The target was the 16S rRNA aminocarboxypropyltransferase of a Candidatus Bathyarchaeota archaeon. Its site was a surface of helices and neighbouring loops that mixed charged and hydrophobic side chains.

Target sequence: MKLYIWHLKQCDPSKCTGLKLGRKGFASLIYSRHQIPKGSILLNPLALEVLSPIDRFQAEKGGLLVLDCSWERVEESFHVKIPALNRCLPYLVAANPTNYGKPTKLSSAEAMAAALYILGFYDAARRILSIFKWGPTFLDLNREALDSYSRAQSSVQVLEAQRLFMPERNNRYSESET

Starting antibody Fv: VH: EVQLVESGGGLVQPKGSLKLSCAASGFTFDVLYMNWVRQAPGKGLEWVARIESYGRGYVTYYADSVKDRFTISRDDSQSMLYLQMNNLKTEDTAMYYCVRTFRPYWGQGTSVTVSS VL: DIQMTQSPASLSASVGETVTITCRASGNVRNLLAWFQQKQGKSPQLLVYNANMLKDGVPSRFSGSGSGTQYSLKINSLQPEDFGSYYCQHYYNTPLTFGGGTKLEIK

Predicted starting complex, target first:
Amino acid sequence: MKLYIWHLKQCDPSKCTGLKLGRKGFASLIYSRHQIPKGSILLNPLALEVLSPIDRFQAEKGGLLVLDCSWERVEESFHVKIPALNRCLPYLVAANPTNYGKPTKLSSAEAMAAALYILGFYDAARRILSIFKWGPTFLDLNREALDSYSRAQSSVQVLEAQRLFMPERNNRYSESET
Amino acid sequence: EVQLVESGGGLVQPKGSLKLSCAASGFTFDVLYMNWVRQAPGKGLEWVARIESYGRGYVTYYADSVKDRFTISRDDSQSMLYLQMNNLKTEDTAMYYCVRTFRPYWGQGTSVTVSS
Amino acid sequence: DIQMTQSPASLSASVGETVTITCRASGNVRNLLAWFQQKQGKSPQLLVYNANMLKDGVPSRFSGSGSGTQYSLKINSLQPEDFGSYYCQHYYNTPLTFGGGTKLEIK
């Protein structure tokens, strides 16, 4: 399956996990929206449809595309209509050092690995995470969630599955004194 | 509302057998790993066995103290977890808990006493 | 196998005090660590999971911290209902192991 990182040059290059994936040969870097493969699946947090295993055929045919920028810039990046099938990820918890334990604050590498895992490409997900010290922890933290999502037979079933893994009302973090 | 209700405990003689059951409700049982944990009277907690989900092929794990004597199993269609305990010893005397490890949730426990 | 070393084994404290309980793992458990409270005659109840995530309904005076092999549970402003036994557990790999427990008593 073809993997793409859409690099917007809007993040710190030393922290861009998508750039590292490209430099290590795991994914192809693209820099503008005219380079987006038609019929690819774009991981878009603003998408109305959640990624599910039924997207596997389309992902194999058109490729998987992840945006490589900071999460603070996501809304700006997705205002423009993009010629791809848009999917969001279900509830998952970040393992990267910047956002450890935070829901939905995934790095580009975490997002790509989660998508690969949900689509049934377990070894590919492990390989791309292996180049990060924290990478294996992402799969450990989300083990039961990712297994549940990858067994779903529709986007509706993924949404049903994620309810177990989402916090009830409040997701409170422990605080420390300054 | 999550519930785990254990049953099947009781008094049994050494070398006897018991089968513990755990009825689960209020969550999607078949996607989660399930465990048995025990606590001997006045002692700490000891993990006994684990069974993984259907998606992981129902792989099982056992503490060394119970290996080859205990068998963990599950019936996802009925949301049931089981522990078959054979060749019981006095040191197996404990409260046995059904435990979900994802945001761990514990049942109320069922008491097992192995005594002649 | 990863062993959990919990300290102290027992602790006496007054209402209003702040206490800290620690667990050291013999290997990296990648923050897959939980803290439980057990009242006498009751099953253990979850306080904190994934090292620092407070379970819904648990008072904010409880907090977890740590990473790698070193983890702590802090209880600020102890209340009468906080007395009982406390356990850490890792769930990184099998065997799943517990700390030896900490009995927290009022004095």

Numbering is sequential along each chain; binder residues are marked VH or VL, and unmarked residues are the target's. All structures and binding effects were computed rather than measured, and may be mistaken.

At the start, VH lay against the helical stretch from Arg143 to Arg151 and reached Leu164, Phe165 and Met166. VL covered Tyr100, Asp140, Leu141 and Glu168.

VH Leu32Phe + VL Lys55Asp weakened predicted binding relative to the start, which remained the running best. In CDR-H1, VH Leu32 had nestled against Glu144, Leu164 and Phe165, whereas VL Lys55 had no lasting contact. The variant could not be placed reliably, so crowding by the ring and harm from the charge reversal both remained possible.

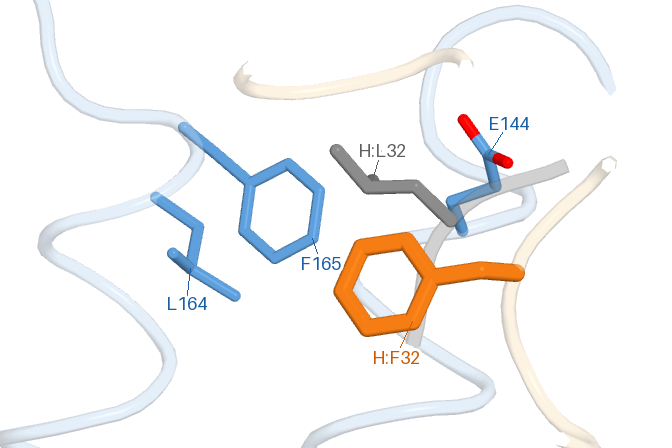
VH Leu32Phe is shown beside Glu144, Leu164 and Phe165, with the old side chain gray, the new one orange and target residues blue. These views use one predicted model apiece and draw its polar contacts as dashes; the text goes by what most predictions agree on, which may be fewer bonds.

Predicted affinity after VH Tyr54Phe + VL Arg30Lys + VL Leu54Phe was about the same, and the edits were dropped. VH Phe54 still met Arg151. VL position 30 traded a salt bridge with Asp140 for a hydrogen bond to Thr137. CDR-L2 gained contacts from Asn171 to Ser174, while VL lost others at Tyr100, Asp140 and Leu141, so gains and losses may have cancelled.

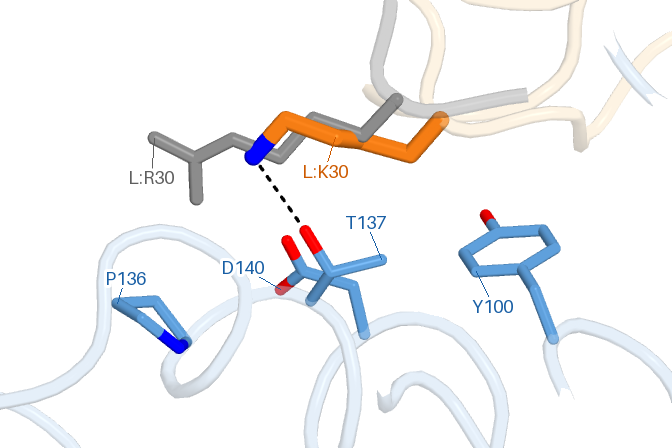
VL Arg30Lys is shown with Tyr100, Pro136, Thr137 and Asp140.

The VH Gly55Ala + VL Tyr92Leu variant showed improved predicted binding and became the running best. In CDR-H2, VH Ala55 rested against Arg151 and hydrogen-bonded to it through its own backbone, where glycine had only grazed it. VL Leu92 gave up a backbone hydrogen bond to Arg143 and most contact with Asp140. The Arg151 contact seemed the likelier benefit, though neither edit was tested alone.

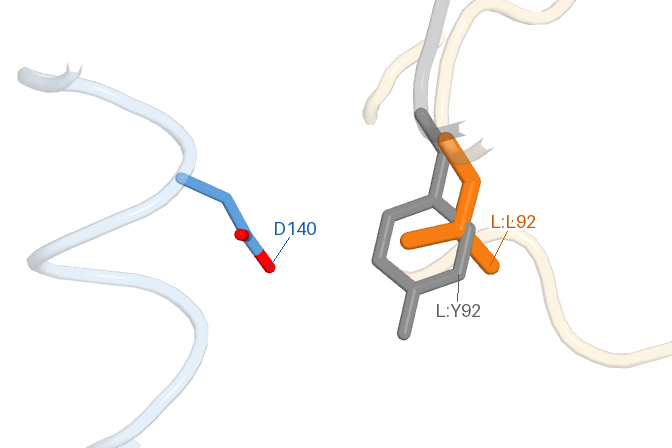
VL Tyr92Leu is shown beside Asp140.

For VH Tyr33Glu, modelled affinity held roughly steady, and the edit was not kept. The CDR-H1 tyrosine had lain against Glu144. Glutamate preserved the backbone hydrogen bond to that residue and formed a salt bridge with Arg143, but placed its negative charge close to Glu144, plausibly offsetting the gain.

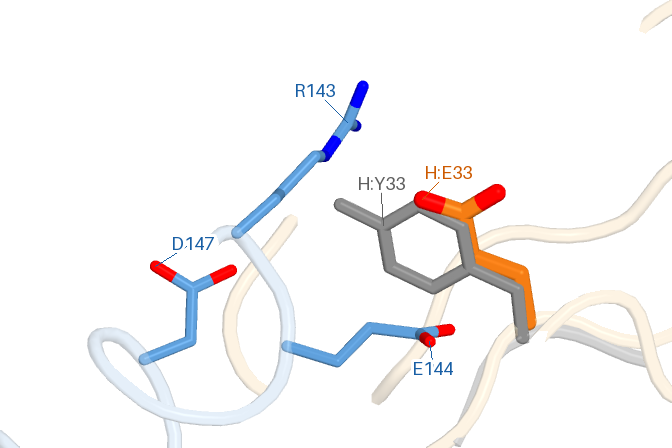
VH Tyr33Glu is shown with Arg143, Glu144 and Asp147.

VH Arg103Leu + VL Leu32Lys was evaluated, and the prediction was strongly unfavorable. VH Arg103 in CDR-H3 had hydrogen-bonded to the backbone of Leu164, Phe165 and Met166, which a leucine side chain cannot do. VL Leu32 had covered Asp140 and Leu141, where lysine might bury a charge. No dependable complex emerged to separate these explanations, and both edits were discarded.

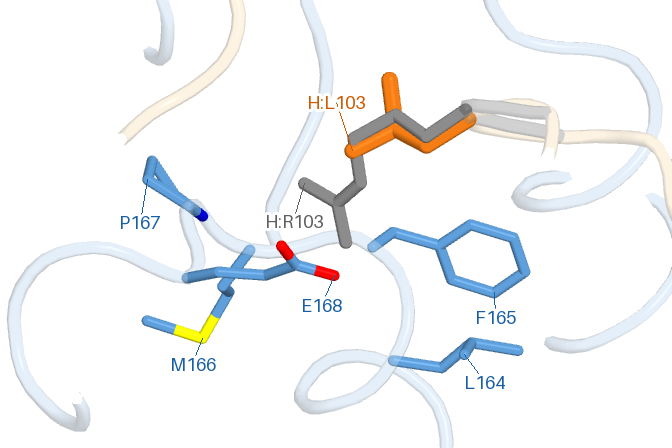
VH Arg103Leu is overlaid on the earlier complex, near Leu164 through Glu168.

VH Arg56Thr weakened predicted binding and was rejected. The CDR-H2 arginine had lain along Asp147, which the shorter threonine scarcely reached. Removing a positive charge near Arg143 apparently did not compensate, suggesting that reach toward the acidic residue mattered more.

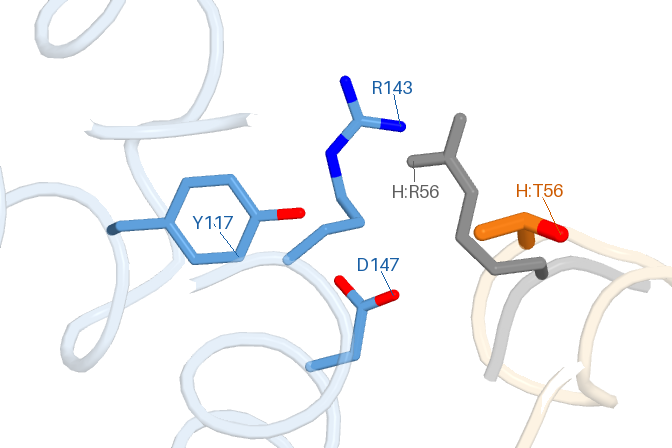
VH Arg56Thr is shown with Tyr117, Arg143 and Asp147.

Computed affinity after VH Ala55Ser + VH Phe102Met + VL Asn50His was greatly reduced, and the running best stood. VH Ala55 had engaged Arg151, VH Phe102 had pressed against Phe165, and VL Asn50 had contacted Tyr100 and Leu141. Losing the aromatic pairing in CDR-H3 was a plausible cause, but the variant's placement was uncertain and any of the edits could have contributed.

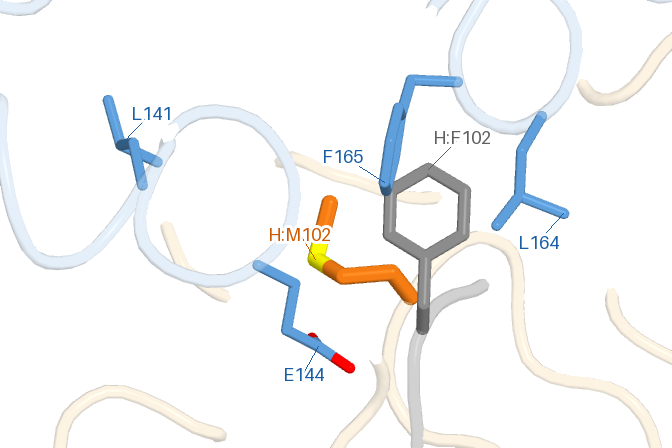
VH Phe102Met is shown with Leu141, Glu144, Leu164 and Phe165.

The VH Tyr33Leu + VH Arg100Val variant showed sharply reduced predicted binding and was set aside. It yielded no trustworthy complex. Leucine removed the ring that had rested on Glu144. VH Arg100 had no persistent target contact, so any cost there was probably indirect, perhaps through the shape of CDR-H3.

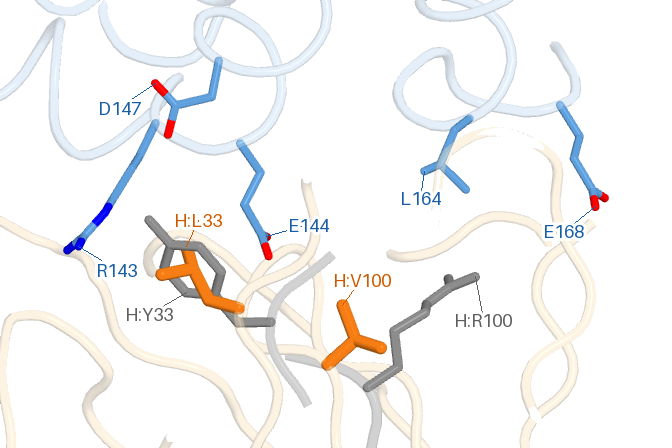
VH Tyr33Leu + VH Arg100Val is shown with Arg143, Glu144, Asp147, Leu164 and Glu168.

For VH Phe27Ile + VH Phe102Val, predicted affinity declined steeply, and neither edit was kept. VH Phe27 had only brushed Leu164, though it may have supported CDR-H1. Valine at VH position 102 was probably too short to replace the ring against Phe165, but the modelled complex was too uncertain to confirm this.

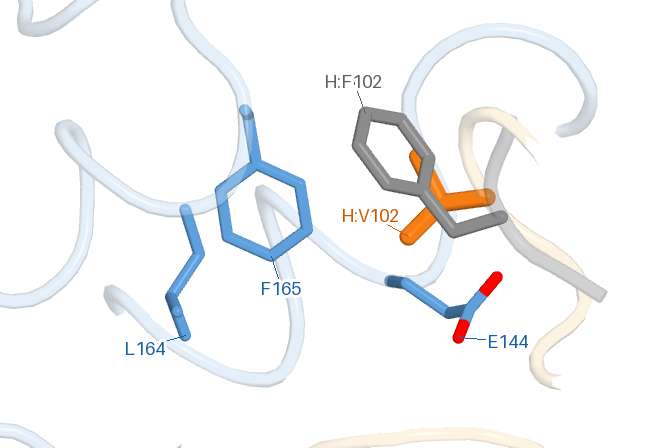
VH Phe102Val is shown with Glu144, Leu164 and Phe165.

VH Phe27Ile + VL Asp56Asn + VL Leu92Tyr was assessed as strongly unfavorable for predicted binding and was dropped. VL Asp56 had sat against Glu168, while the other edited residues had only skimmed Leu164 and Asp140. Those contacts did not explain the loss, and no reliable arrangement was found. VH Phe27Ile, shared with the previous variant, was a suspect but was not isolated.

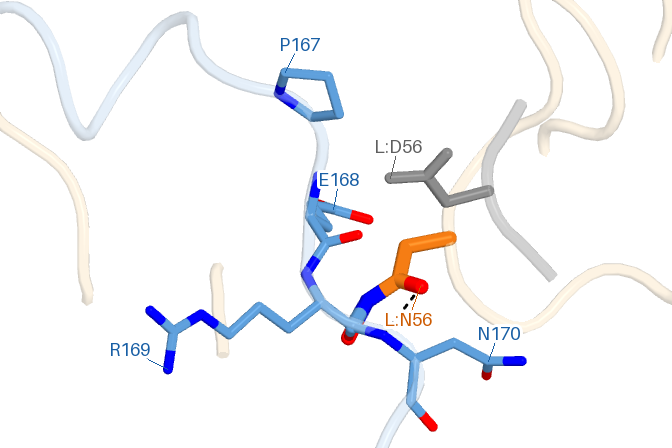
VL Asp56Asn is shown near Pro167, Glu168, Arg169 and Asn170.

VH Arg56Tyr + VH Phe102Trp greatly weakened predicted binding, leaving the running best in place. Tyrosine removed the positive charge beside Asp147, and tryptophan enlarged the ring facing Phe165. The binding geometry was unresolved, so lost attraction and crowding were only candidate explanations.

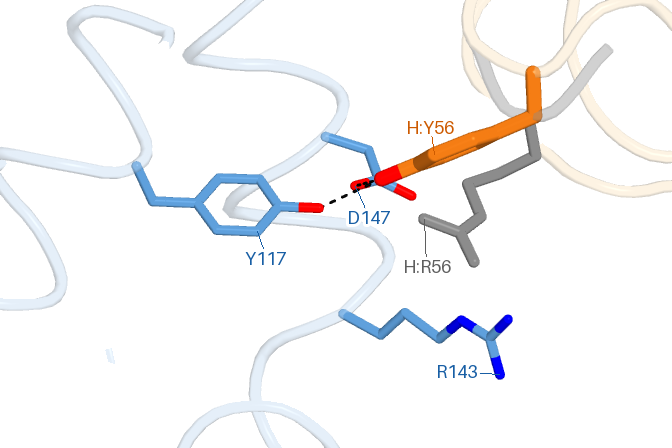
VH Arg56Tyr is shown with Tyr117, Arg143 and Asp147.

Predicted affinity after VL Tyr91Ser was improved, making this the running best. Neither side chain at this CDR-L3 position held a contact with the target. However, VH Arg56 shifted its packing from Asp147 to Arg143 and gained a hydrogen bond to Tyr117. Removing the bulky ring may have let neighbouring loops settle differently.

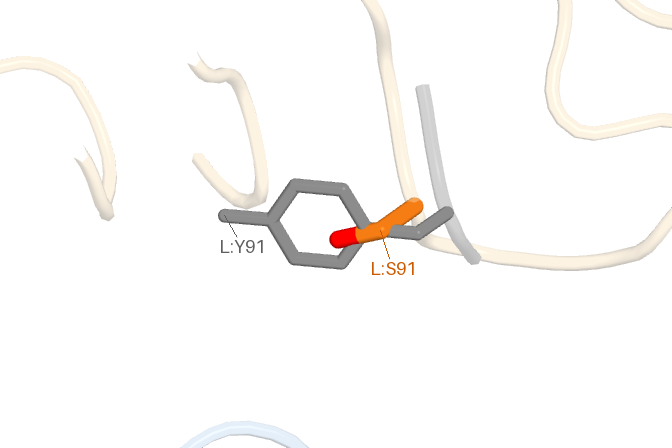
VL Tyr91Ser is shown with no target residue near enough to draw.

The VH Tyr33Arg + VH Ser53Asp variant showed much poorer predicted binding and was discarded. VH Tyr33 had hydrogen-bonded to Arg143 and lain across it and Glu144, while VH Ser53 had grazed Asp147. No convincing complex formed, but each edit risked repulsion: arginine near Arg143, and aspartate near Asp147.

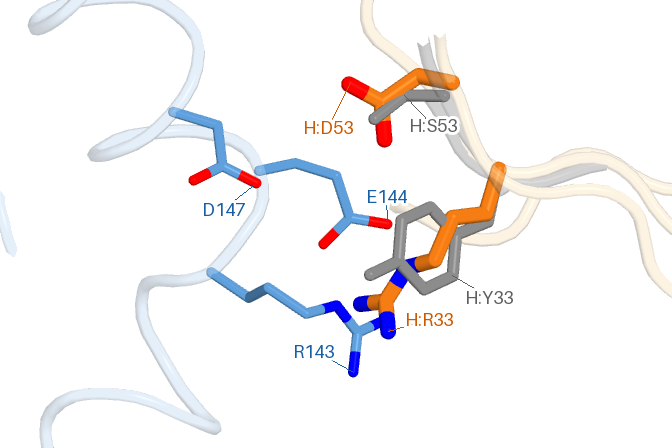
VH Tyr33Arg + VH Ser53Asp is overlaid on the earlier complex beside Arg143, Glu144 and Asp147.

For VH Tyr33Phe + VH Arg56Met, expected affinity fell sharply, and the running best stayed. Phenylalanine lacked the hydroxyl for bonding to Arg143. Methionine could reproduce neither the arginine's salt bridge with Asp147 nor its hydrogen bond to Tyr117. Although the variant could not be positioned with confidence, the result suggested that similar bulk without the polar groups was insufficient.

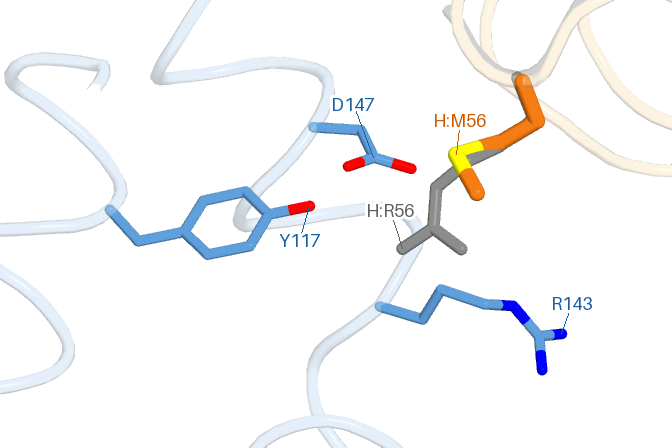
VH Arg56Met is overlaid on the earlier complex beside Tyr117, Arg143 and Asp147.

VH Val31Met + VH Tyr33Asp was evaluated, and the predicted effect was unfavorable, so neither edit was retained. Methionine extended the valine's contact with Ser148 to Ala161 and Leu164. Aspartate formed a salt bridge with Arg143 but gave up the ring's packing and sat near the like charge of Glu144. VH Arg56 also lost its bond to Tyr117. These costs apparently outweighed the added contacts.

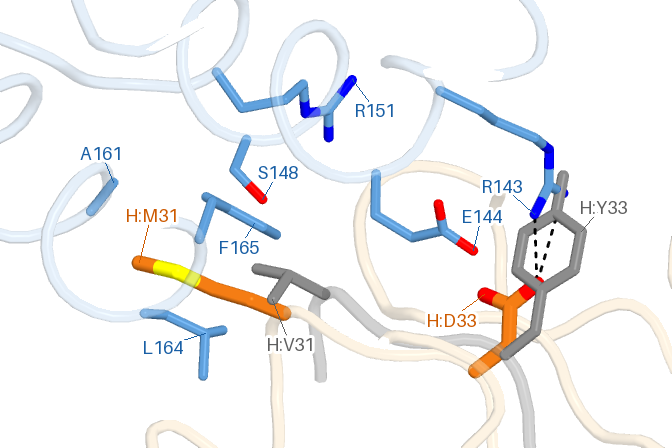
VH Val31Met + VH Tyr33Asp is shown with Arg143, Glu144, Ser148, Ala161 and Leu164.

VH Thr101Gly + VL Asn52Arg strengthened predicted binding, and both edits were carried forward. In CDR-L2, VL Arg52 reached Tyr100, which asparagine had not engaged; arginine's long, flat-tipped side chain suits an aromatic face. Glycine removed faint contacts with Arg143 and Glu144, and VH Glu52 gained a salt bridge with Arg143. Either edit could have supplied the benefit, despite some lost packing at Arg143 and Glu168.

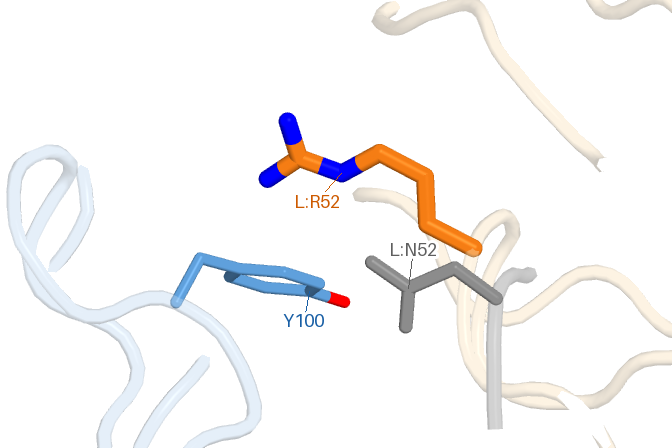
VL Asn52Arg is shown beside Tyr100.

Modelled affinity after VH Ala55Asn + VL Leu33Val + VL Leu92Tyr was improved, giving a new running best. VH Asn55 kept alanine's contact with Asp147 and added packing and a hydrogen bond to Arg151, as a neutral amide can between opposite charges. VL position 33 stayed off the target, VL Tyr92 only brushed Asp140, and VL Asp56 regained contact with Glu168. The asparagine offered the most direct explanation, though its effect was not isolated.

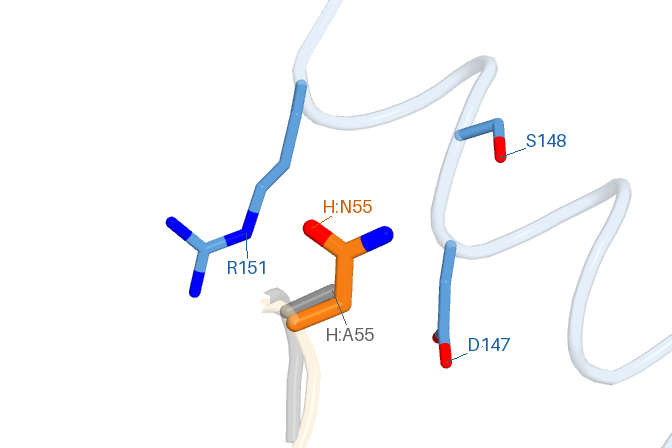
VH Ala55Asn is shown with Asp147, Ser148 and Arg151.

That variant was the overall best, with a confidently modelled interface and far better predicted binding than the start. It carried VH Gly55Asn + VH Thr101Gly + VL Leu33Val + VL Asn52Arg + VL Tyr91Ser, with VL position 92 back at tyrosine.

Final sequence: VH: EVQLVESGGGLVQPKGSLKLSCAASGFTFDVLYMNWVRQAPGKGLEWVARIESYNRGYVTYYADSVKDRFTISRDDSQSMLYLQMNNLKTEDTAMYYCVRGFRPYWGQGTSVTVSS VL: DIQMTQSPASLSASVGETVTITCRASGNVRNLVAWFQQKQGKSPQLLVYNARMLKDGVPSRFSGSGSGTQYSLKINSLQPEDFGSYYCQHSYNTPLTFGGGTKLEIK

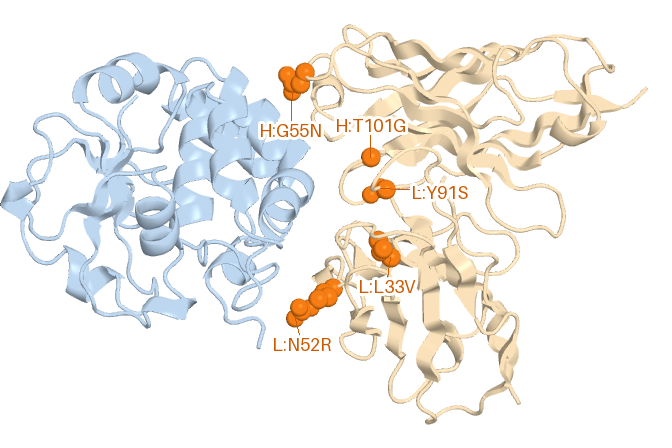
The whole final complex is shown with the target pale blue, the binder pale orange and side chains that differ from the start as orange spheres.

Along the charged helix, the predictions favored polar side chains with suitable reach. VH Arg56, spanning Tyr117, Arg143 and Asp147, had the clearest support, joined by VH Asn55 at Arg151 and VH Glu52 at Arg143. VH Tyr33 suited Glu144, although glutamate there did about as well. Around Leu164 and Phe165, they favored keeping VH Leu32 and VH Phe102 for hydrophobic packing and VH Arg103 for bonding to the target backbone, on the evidence of combined edits. The favored VL offered VL Arg30 to Asp140, VL Leu32 beside it and VL Arg52 against Tyr100, with a small VL Ser91 behind the interface.

The predictions argued against shortening VH Arg56. They also disfavored variants that resized VH Phe102, replaced VH Phe27 or VH Arg103, or set like charges against the helix, and a new salt bridge to Arg143 did not by itself ensure a gain.